# Minibinder design against the RimM PRC barrel domain

The target was the PRC barrel domain of ribosome maturation factor RimM from Mesorhizobium japonicum.

Target sequence: EDEFYHADLVGLEVRDDTGTALGKVVAVHNFGGGDILDVTLAGRKGVLIPFTQAAVPDVSVAEGFVRVDPVAAG

Starting binder sequence: SAEIAAELARLERRLRRLQRKYRTLKKIIRKYRAFIAGEPYYDPDDDTSPQTPLAEAREILAILERGKENLVRRIARLKRQIEEVKRR

Predicted structure:
Amino acid sequence: EDEFYHADLVGLEVRDDTGTALGKVVAVHNFGGGDILDVTLAGRKGVLIPFTQAAVPDVSVAEGFVRVDPVAAG
Amino acid sequence: SAEIAAELARLERRLRRLQRKYRTLKKIIRKYRAFIAGEPYYDPDDDTSPQTPLAEAREILAILERGKENLVRRIARLKRQIEEVKRR
């Protein structure tokens, strides 16, 4: 379910494409346009990343991370 | 009737949830619009600022604006449903 899936994402480590830890998922928003991750990156709060395959190519709740595309984030 | 009262309570709870989402969304949109325009932004409940290239900020804003349009339609439809149920 979407609410259960959202709760699983909060707290996950945010990593770049090399596996380097960049931050954490602090919230997930959905206003009707799709899910958006609210993350810390390199100590910066309030970074929004669209939760799409292009911007977030890999998600592992079991291993505790999401991988983000540094080009989409940068 | 008890059935009508229960239905109204459910619809009104849903309306309050959507209205809270809408208020949150408007604040985020205001923040991103100010950032893109190079204008100051202040919200005592939110001390964060976007730290992203302008092209990416515009993409995020477009997603948020679509979400706002969807919420406006959903809230209006729900208000109409509540008024119809009240008339039963």
């Amino acid at each position: 379910e979407d609410e259960f899936y959202h709760a699983d994402l909060v707290g996950l480590e945010v990593r770049d494409d090399t596996g380097t830890a960049l931050g954490k998922v602090v919230a997930v928003h959905n206003f009707g346009g799709g899910d958006i991750l609210d993350v810390t990156l390199a100590g910066r709060k309030g970074v929004l990343i669209p939760f799409t395959q292009a911007a977030v190519p890999d998600v592992s709740v079991a291993e505790g991370f999401v991988r983000v595309d540094p080009v989409a984030a940068g | 009737s008890a059935e009508i009262a229960a239905e109204l309570a459910r619809l009104e709870r849903r309306l309050r949830r959507l209205q809270r989402k809408y208020r949150t969304l408007k604040k985020i949109i205001r923040k991103y619009r100010a950032f893109i325009a190079g204008e100051p932004y202040y919200d005592p409940d939110d001390d964060t600022s976007p730290q992203t290239p302008l092209a990416e900020a515009r993409e995020i804003l477009a997603i948020l604006e679509r979400g706002k349009e969807n919420l406006v339609r959903r809230i209006a439809r729900l208000k109409r449903q509540i008024e119809e149920v009240k008339r039963r």

All structures and binding effects described here were predicted computationally, and none was measured in a laboratory.

## The binder's connecting loop

Trial 1, Q51T, left predicted affinity about the same. In the loop between the binder's helices, Gln51 had rested against target Arg44 and formed a hydrogen bond to it. The shorter threonine kept the contact without the bond, which suggested that this bond contributed little. The starting design remained the parent, meaning the best design so far and the basis for the next trial.

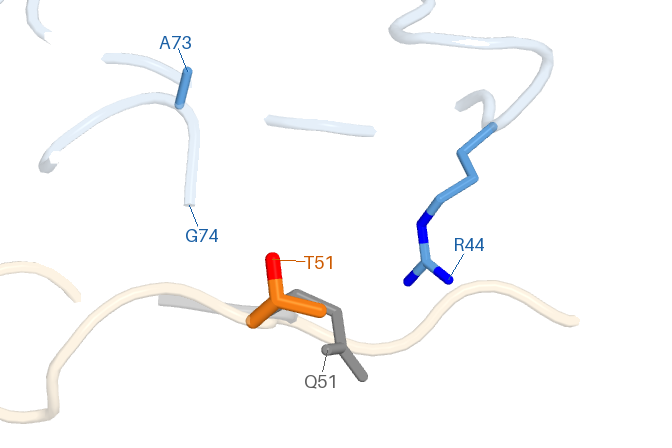
Q51T near target Arg44, Ala73 and Gly74, with the old binder laid onto the new pose, the old side chain in gray, the new one in orange and target residues in blue. The close-ups each come from a single predicted structure, whose polar contacts are dashed; the text goes by what most predictions agree on, which may be fewer bonds.

In trial 2, D47E made no appreciable difference to predicted binding. Neither aspartate nor glutamate at this binder loop position stayed in contact with the target. The substitution preserved the negative charge, and the extra length found no partner, so it was not kept.

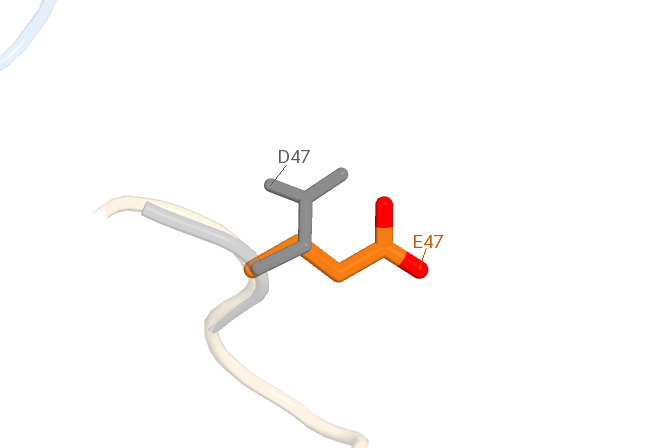
D47E, with the old binder laid onto the new pose and no target residue close enough to be drawn.

## The helices facing target Phe31 and Pro50

Trial 3 introduced L25A, and predicted affinity increased. Leu25, in the binder's helix 1, had lain against target Phe31. Alanine still touched that ring, and binder Lys21 now reached it as well. A plausible reading was that leucine had been too bulky here, and that a methyl group let the ring settle more comfortably against the helix. L25A was carried forward.

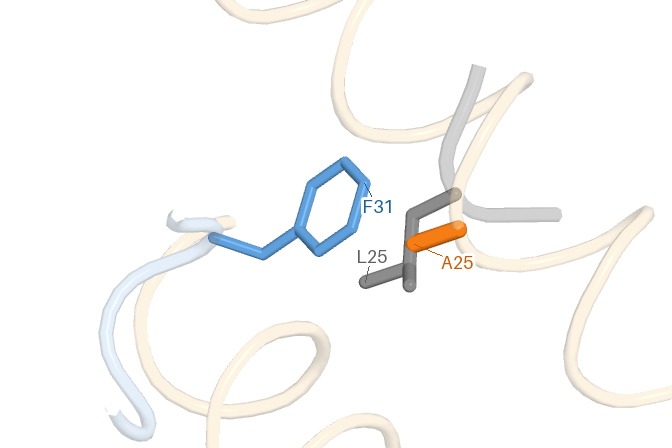
L25A beside target Phe31.

With N70L in trial 4, predicted binding was essentially unchanged. Leucine lay against target Gly32 from helix 2, just as asparagine had. Elsewhere, binder Lys21 gained a hydrogen bond to the backbone of target Asn30, binder Arg66 traded its backbone hydrogen bond with target Gly33 for simple packing, and binder Thr48 lost touch with target Lys45. These shifts may have offset one another, and the parent kept Asn70.

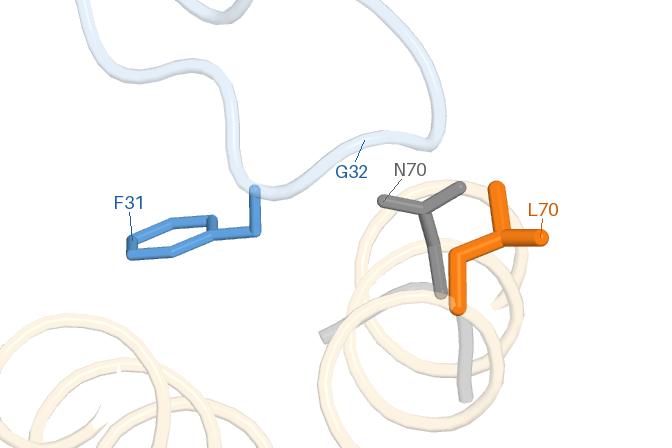
N70L beside target Phe31 and Gly32.

Trial 5, I60A, gave a far poorer predicted binder. Ile60 in the binder's helix 2 had covered Leu48, Ile49 and Pro50, a nonpolar stretch of a target strand. The alanine variant could not be placed reliably on the target, so its contacts could not be read. Trimming the side chain to a methyl group probably removed packing needed to seat the helix.

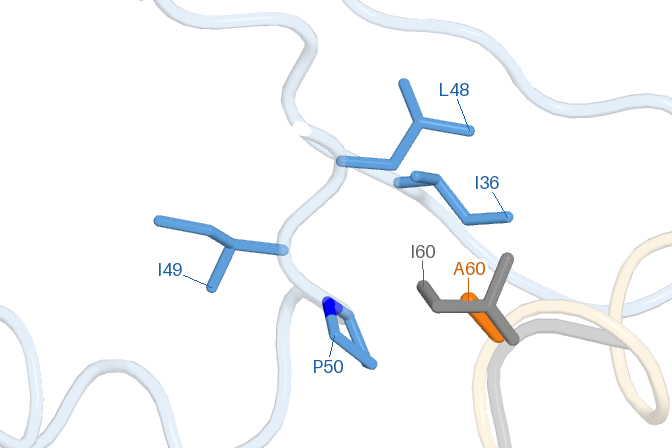
I60A with target Ile36, Leu48, Ile49 and Pro50.

Predicted affinity decreased with K21V in trial 6. In the parent, Lys21 of helix 1 leaned on target Phe31, whereas the valine variant had no dependable binding position. Lysine's long hydrocarbon stem can lie along an aromatic ring while its charge stays in water. Valine has less reach and is less suited to a helix, and either property could have mattered.

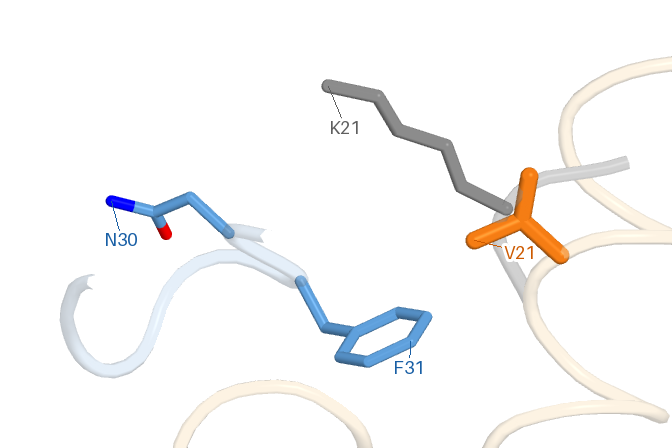
K21V near target Asn30 and Phe31.

Trial 7 tested E56A, which left predicted affinity about level. Binder Glu56, early in helix 2, had contacted target Pro50 and Ala72, while alanine only grazed the latter. Losing both the charge and most of that contact at no evident cost implied that glutamate did little here. The parent stayed as it was.

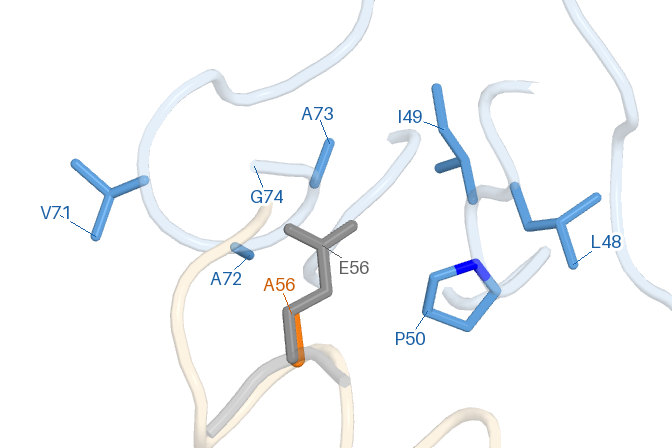
E56A near target Leu48 to Pro50 and Val71 to Gly74.

The paired substitutions E59K/L64F in trial 8 produced a predicted binder comparable to the parent. Both lay in helix 2. Binder Glu59 had touched target Pro50, but lysine made no lasting contact. Binder Leu64 had met target Phe31 and Ile36, and the larger phenylalanine also reached target His29 and Leu48.

Around them, binder Ile28 shifted from target Phe31 to Leu48, and binder Ile63 lost target Gly33. Binder Lys21 gained a hydrogen bond to the backbone of target Asn30, and binder Glu56 reached target Val71. The effects of the two substitutions could not be separated, and neither was kept.

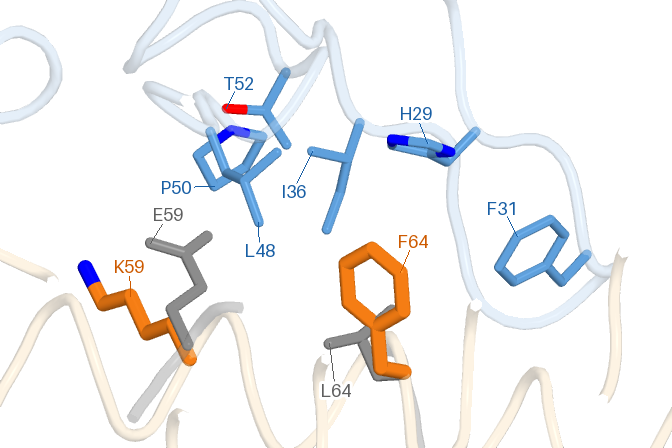
E59K/L64F with target His29, Phe31, Ile36, Leu48, Pro50 and Thr52.

## The target's glycine-rich loop and neighboring strands

In trial 9, L64N made predicted binding much weaker. Binder Leu64 had sat against the hydrophobic side chains of target Phe31 and Ile36, and with asparagine no trustworthy arrangement of the complex emerged. The likely problem was polarity, since an amide buried against such groups gives up its hydrogen bonds to water without finding replacements.

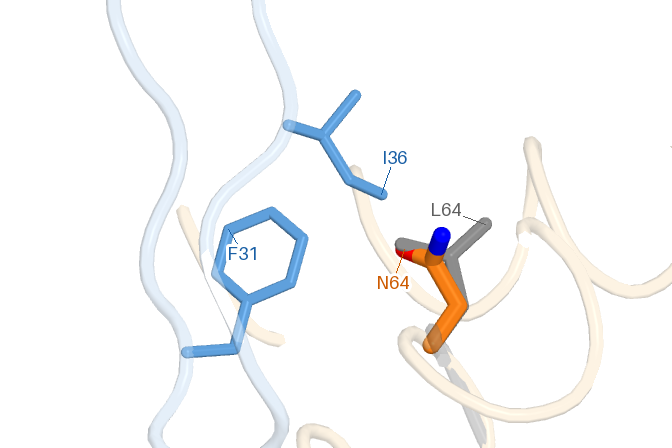
L64N beside target Phe31 and Ile36.

Predicted affinity decreased sharply with G67T in trial 10. Gly67, in the binder's helix 2, had lightly brushed Phe31, Gly32 and Gly33 of the target loop. The threonine variant's position on the target was uncertain. Glycine's lack of a side chain may have allowed the loop to approach the helix closely, in space that a branched side chain would fill.

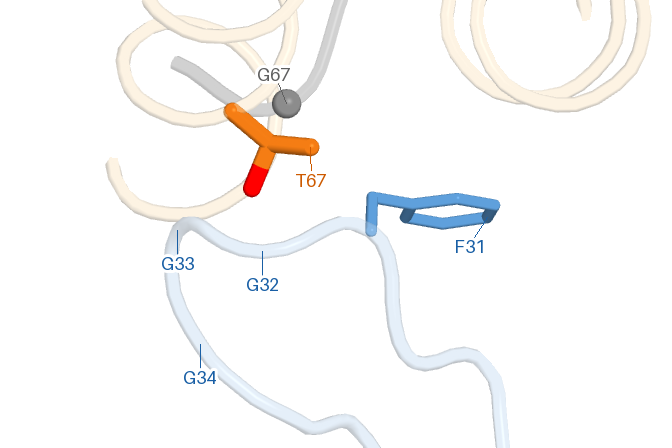
G67T facing target Phe31, Gly32, Gly33 and Gly34.

Trial 11, Y32F, yielded a poorer predicted binder. Both rings rested on target Leu48 from helix 1, and the only chemical difference was the missing hydroxyl. Binder Tyr32 had shown no hydrogen bond to the target, so the contacts did not explain the loss. Tyrosine was retained.

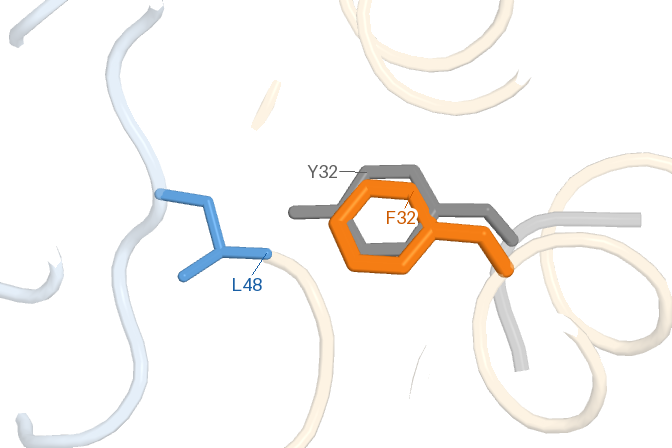
Y32F beside target Leu48.

After R66L in trial 12, predicted binding was about as strong as before. Arg66 in the binder's helix 2 had donated a hydrogen bond to the backbone of target Gly33. Leucine's side chain could not do so, but it nestled against the same glycine. Either kind of contact appeared adequate, and the parent kept arginine.

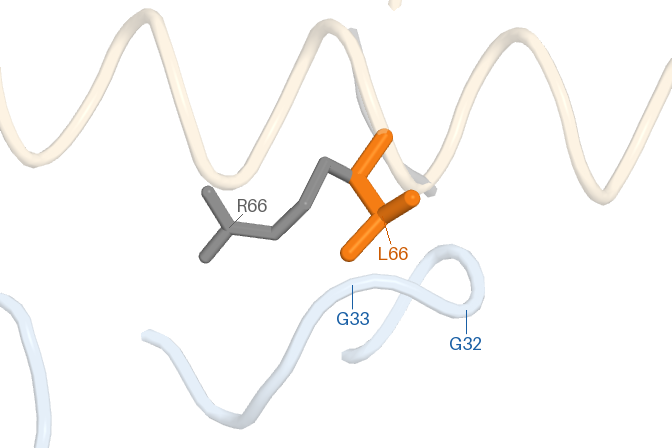
R66L beside target Gly32 and Gly33.

Trial 13 introduced I60Y, and predicted binding was far weaker. The contacts of binder Ile60 with target Leu48, Ile49 and Pro50 gave way to a complex that could not be modelled with confidence. Tyrosine's long, rigid ring was probably too large for the space. Together with I60A, this pointed to a limited range of acceptable sizes.

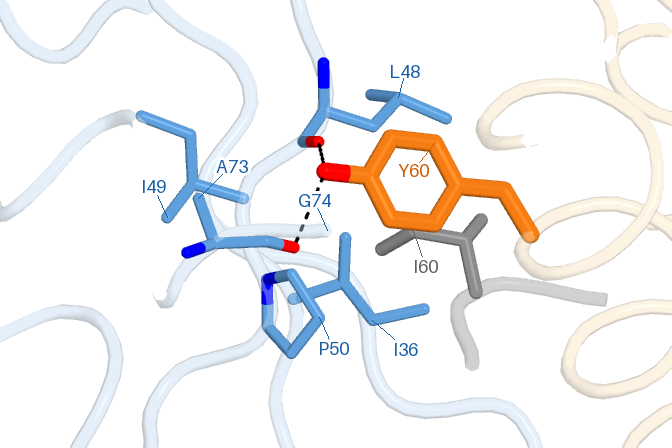
I60Y with target Ile36, Leu48 to Pro50, Ala73 and Gly74.

I60T, in trial 14, left predicted affinity roughly unchanged. Where isoleucine had covered target Leu48 to Pro50, threonine only skimmed target Ile36 and Pro50, and binder Thr48 lost its contact with target Lys45. Threonine branches at the beta carbon as isoleucine does, unlike alanine or tyrosine. A compact, branched shape may therefore have mattered more than being wholly nonpolar. The parent retained Ile60.

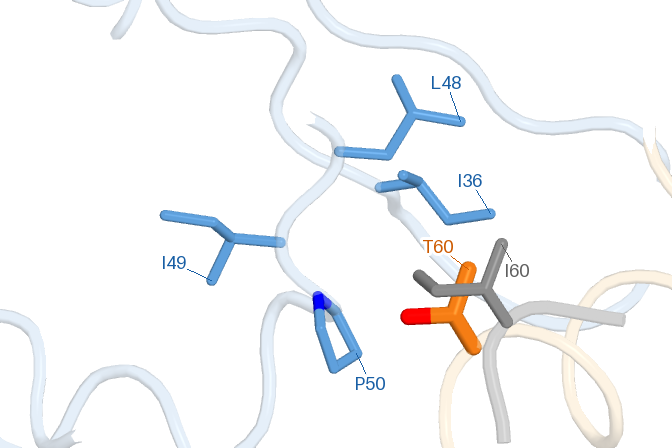
I60T with target Ile36, Leu48, Ile49 and Pro50.

Trial 15, G67Y, brought a large decrease in predicted affinity. The light contact of binder Gly67 with target Phe31 to Gly33 could no longer be assessed, because the variant had no reliable placement. Threonine and tyrosine differ greatly in size yet fared alike, supporting the inference that the target loop needed this space left open.

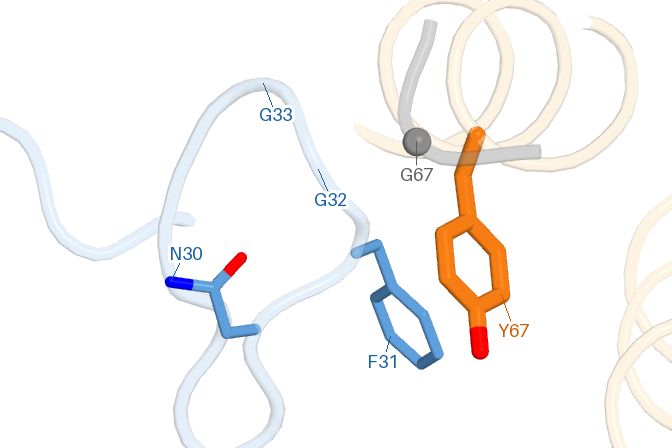
G67Y facing target Asn30, Phe31, Gly32 and Gly33.

## Binder helix 2 and the loop leading into it

With E69P in trial 16, predicted binding was stronger. Neither glutamate nor proline at this helix 2 position made a persistent target contact. Elsewhere, binder Lys21 and Asn70 gained hydrogen bonds to the backbones of target Asn30 and Gly32, respectively. Binder Ile28 reached target Leu48, while binder Thr48 parted from target Lys45.

Proline lacks a backbone amide hydrogen and often bends or destabilizes a helix. It may have adjusted how helix 2 met the target loop, although the contacts did not establish a mechanism. E69P joined L25A in the parent.

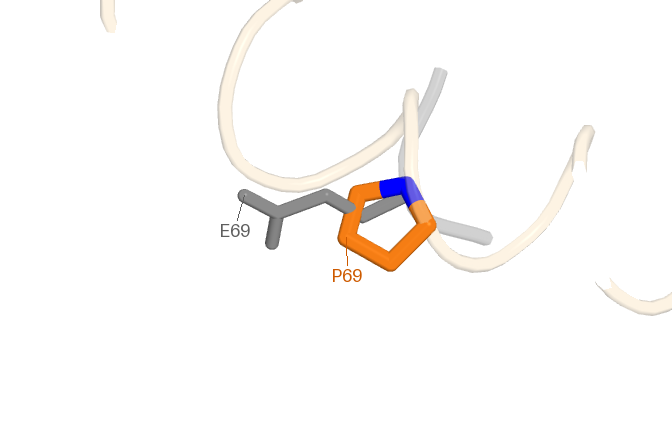
E69P, with no target residue near enough to be drawn.

Trial 17, L64A, gave a better predicted binder. Binder Leu64 had touched target Phe31 and Ile36, and alanine kept only Phe31. Binder Ile63 also lost target Gly33, and binder Asn70 lost its hydrogen bond to the backbone of target Gly32. These losses did not account for the gain, but a smaller side chain may have eased the fit around target Phe31, as proposed for L25A.

Bulk alone could not explain binder position 64, however. On an earlier parent, phenylalanine had been tolerated alongside E59K, while asparagine had not been tolerated, making nonpolar character the more consistent theme. L64A was carried forward.

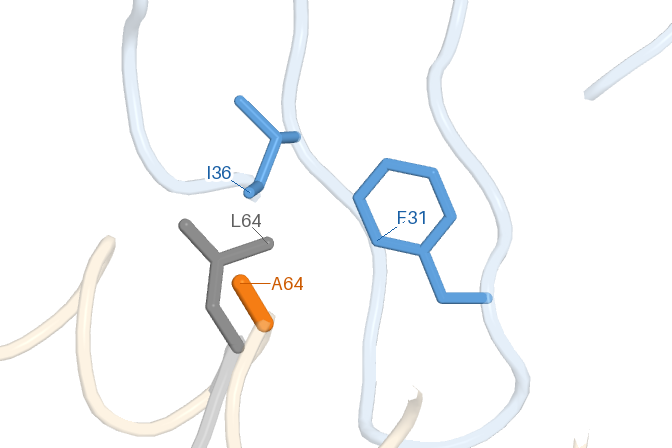
L64A beside target Phe31 and Ile36.

In trial 18, Q51T/E56T increased predicted affinity. In the parent's loop, Gln51 made only glancing contact with target Arg44, whereas threonine lay against it and formed a hydrogen bond. In helix 2, binder Glu56 had contacted target Pro50 and Val71. Threonine there met target Pro50 and Ala72 and hydrogen-bonded to the Ala72 backbone. Binder Ile28, Thr48 and Pro53 also gained contacts with target His29, Lys45 and Gly74, respectively.

Threonine offers a methyl and a hydroxyl on a short side chain, which may have suited this partly polar edge of the site. Q51T alone had been neutral, but on a different parent, and E56T was never tried alone. The gain therefore belonged to the pair, and both were kept.

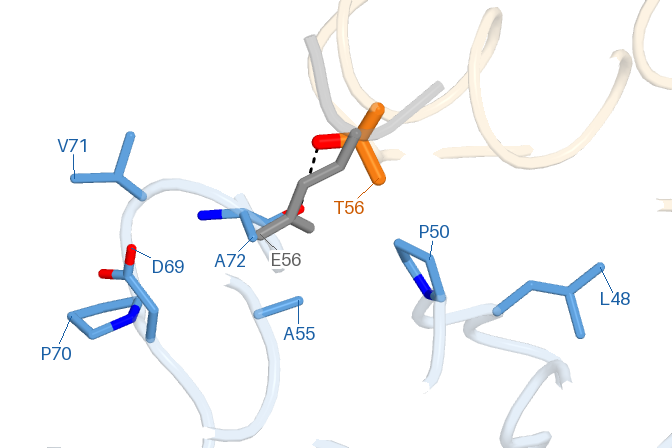
E56T with nearby target residues including Leu48, Pro50, Val71 and Ala72.

## The interface as a whole

The best design overall carried L25A/Q51T/E56T/L64A/E69P and was a far better predicted binder than the starting design, with a confidently modelled interface.

Final binder sequence: SAEIAAELARLERRLRRLQRKYRTAKKIIRKYRAFIAGEPYYDPDDDTSPTTPLATAREILAIAERGKPNLVRRIARLKRQIEEVKRR

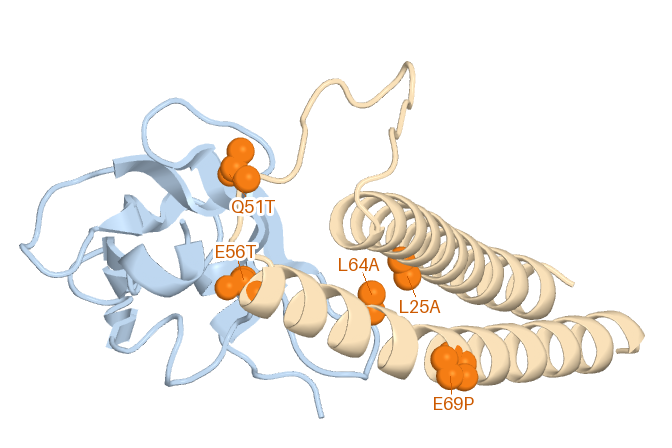
The whole final complex, with the target in pale blue, the binder in pale orange and the side chains that differ from the start as orange spheres.

The predictions favored a binder that surrounded target Phe31 without crowding it. Binder Ala25 and Ala64 provided small nonpolar surfaces, while Lys21, Thr24, Ile28 and Leu71 completed the binder's cradle for the ring. Beside it, the target's glycine-rich loop appeared to need the clearance given by binder Gly67. Binder Lys21, Arg66 and Asn70 hydrogen-bonded to that loop's backbone, although leucine had served about equally well at positions 66 and 70.

Over target Ile36 and the Leu48 to Pro50 strand, the predictions favored a medium-sized, beta-branched residue at binder position 60, supported by binder Ile63 and Tyr32. Toward target Arg44 and Ala72, they favored the pair of short, hydrogen-bonding threonines at binder positions 51 and 56. The benefit of binder Pro69 seemed indirect and may not transfer to another scaffold.

By these predictions, the binder substitutions most important to avoid were added bulk at position 67, a very small or large aromatic side chain at 60, and a polar amide at 64. Replacing binder Lys21 with valine or removing the hydroxyl of binder Tyr32 carried smaller but clear predicted costs.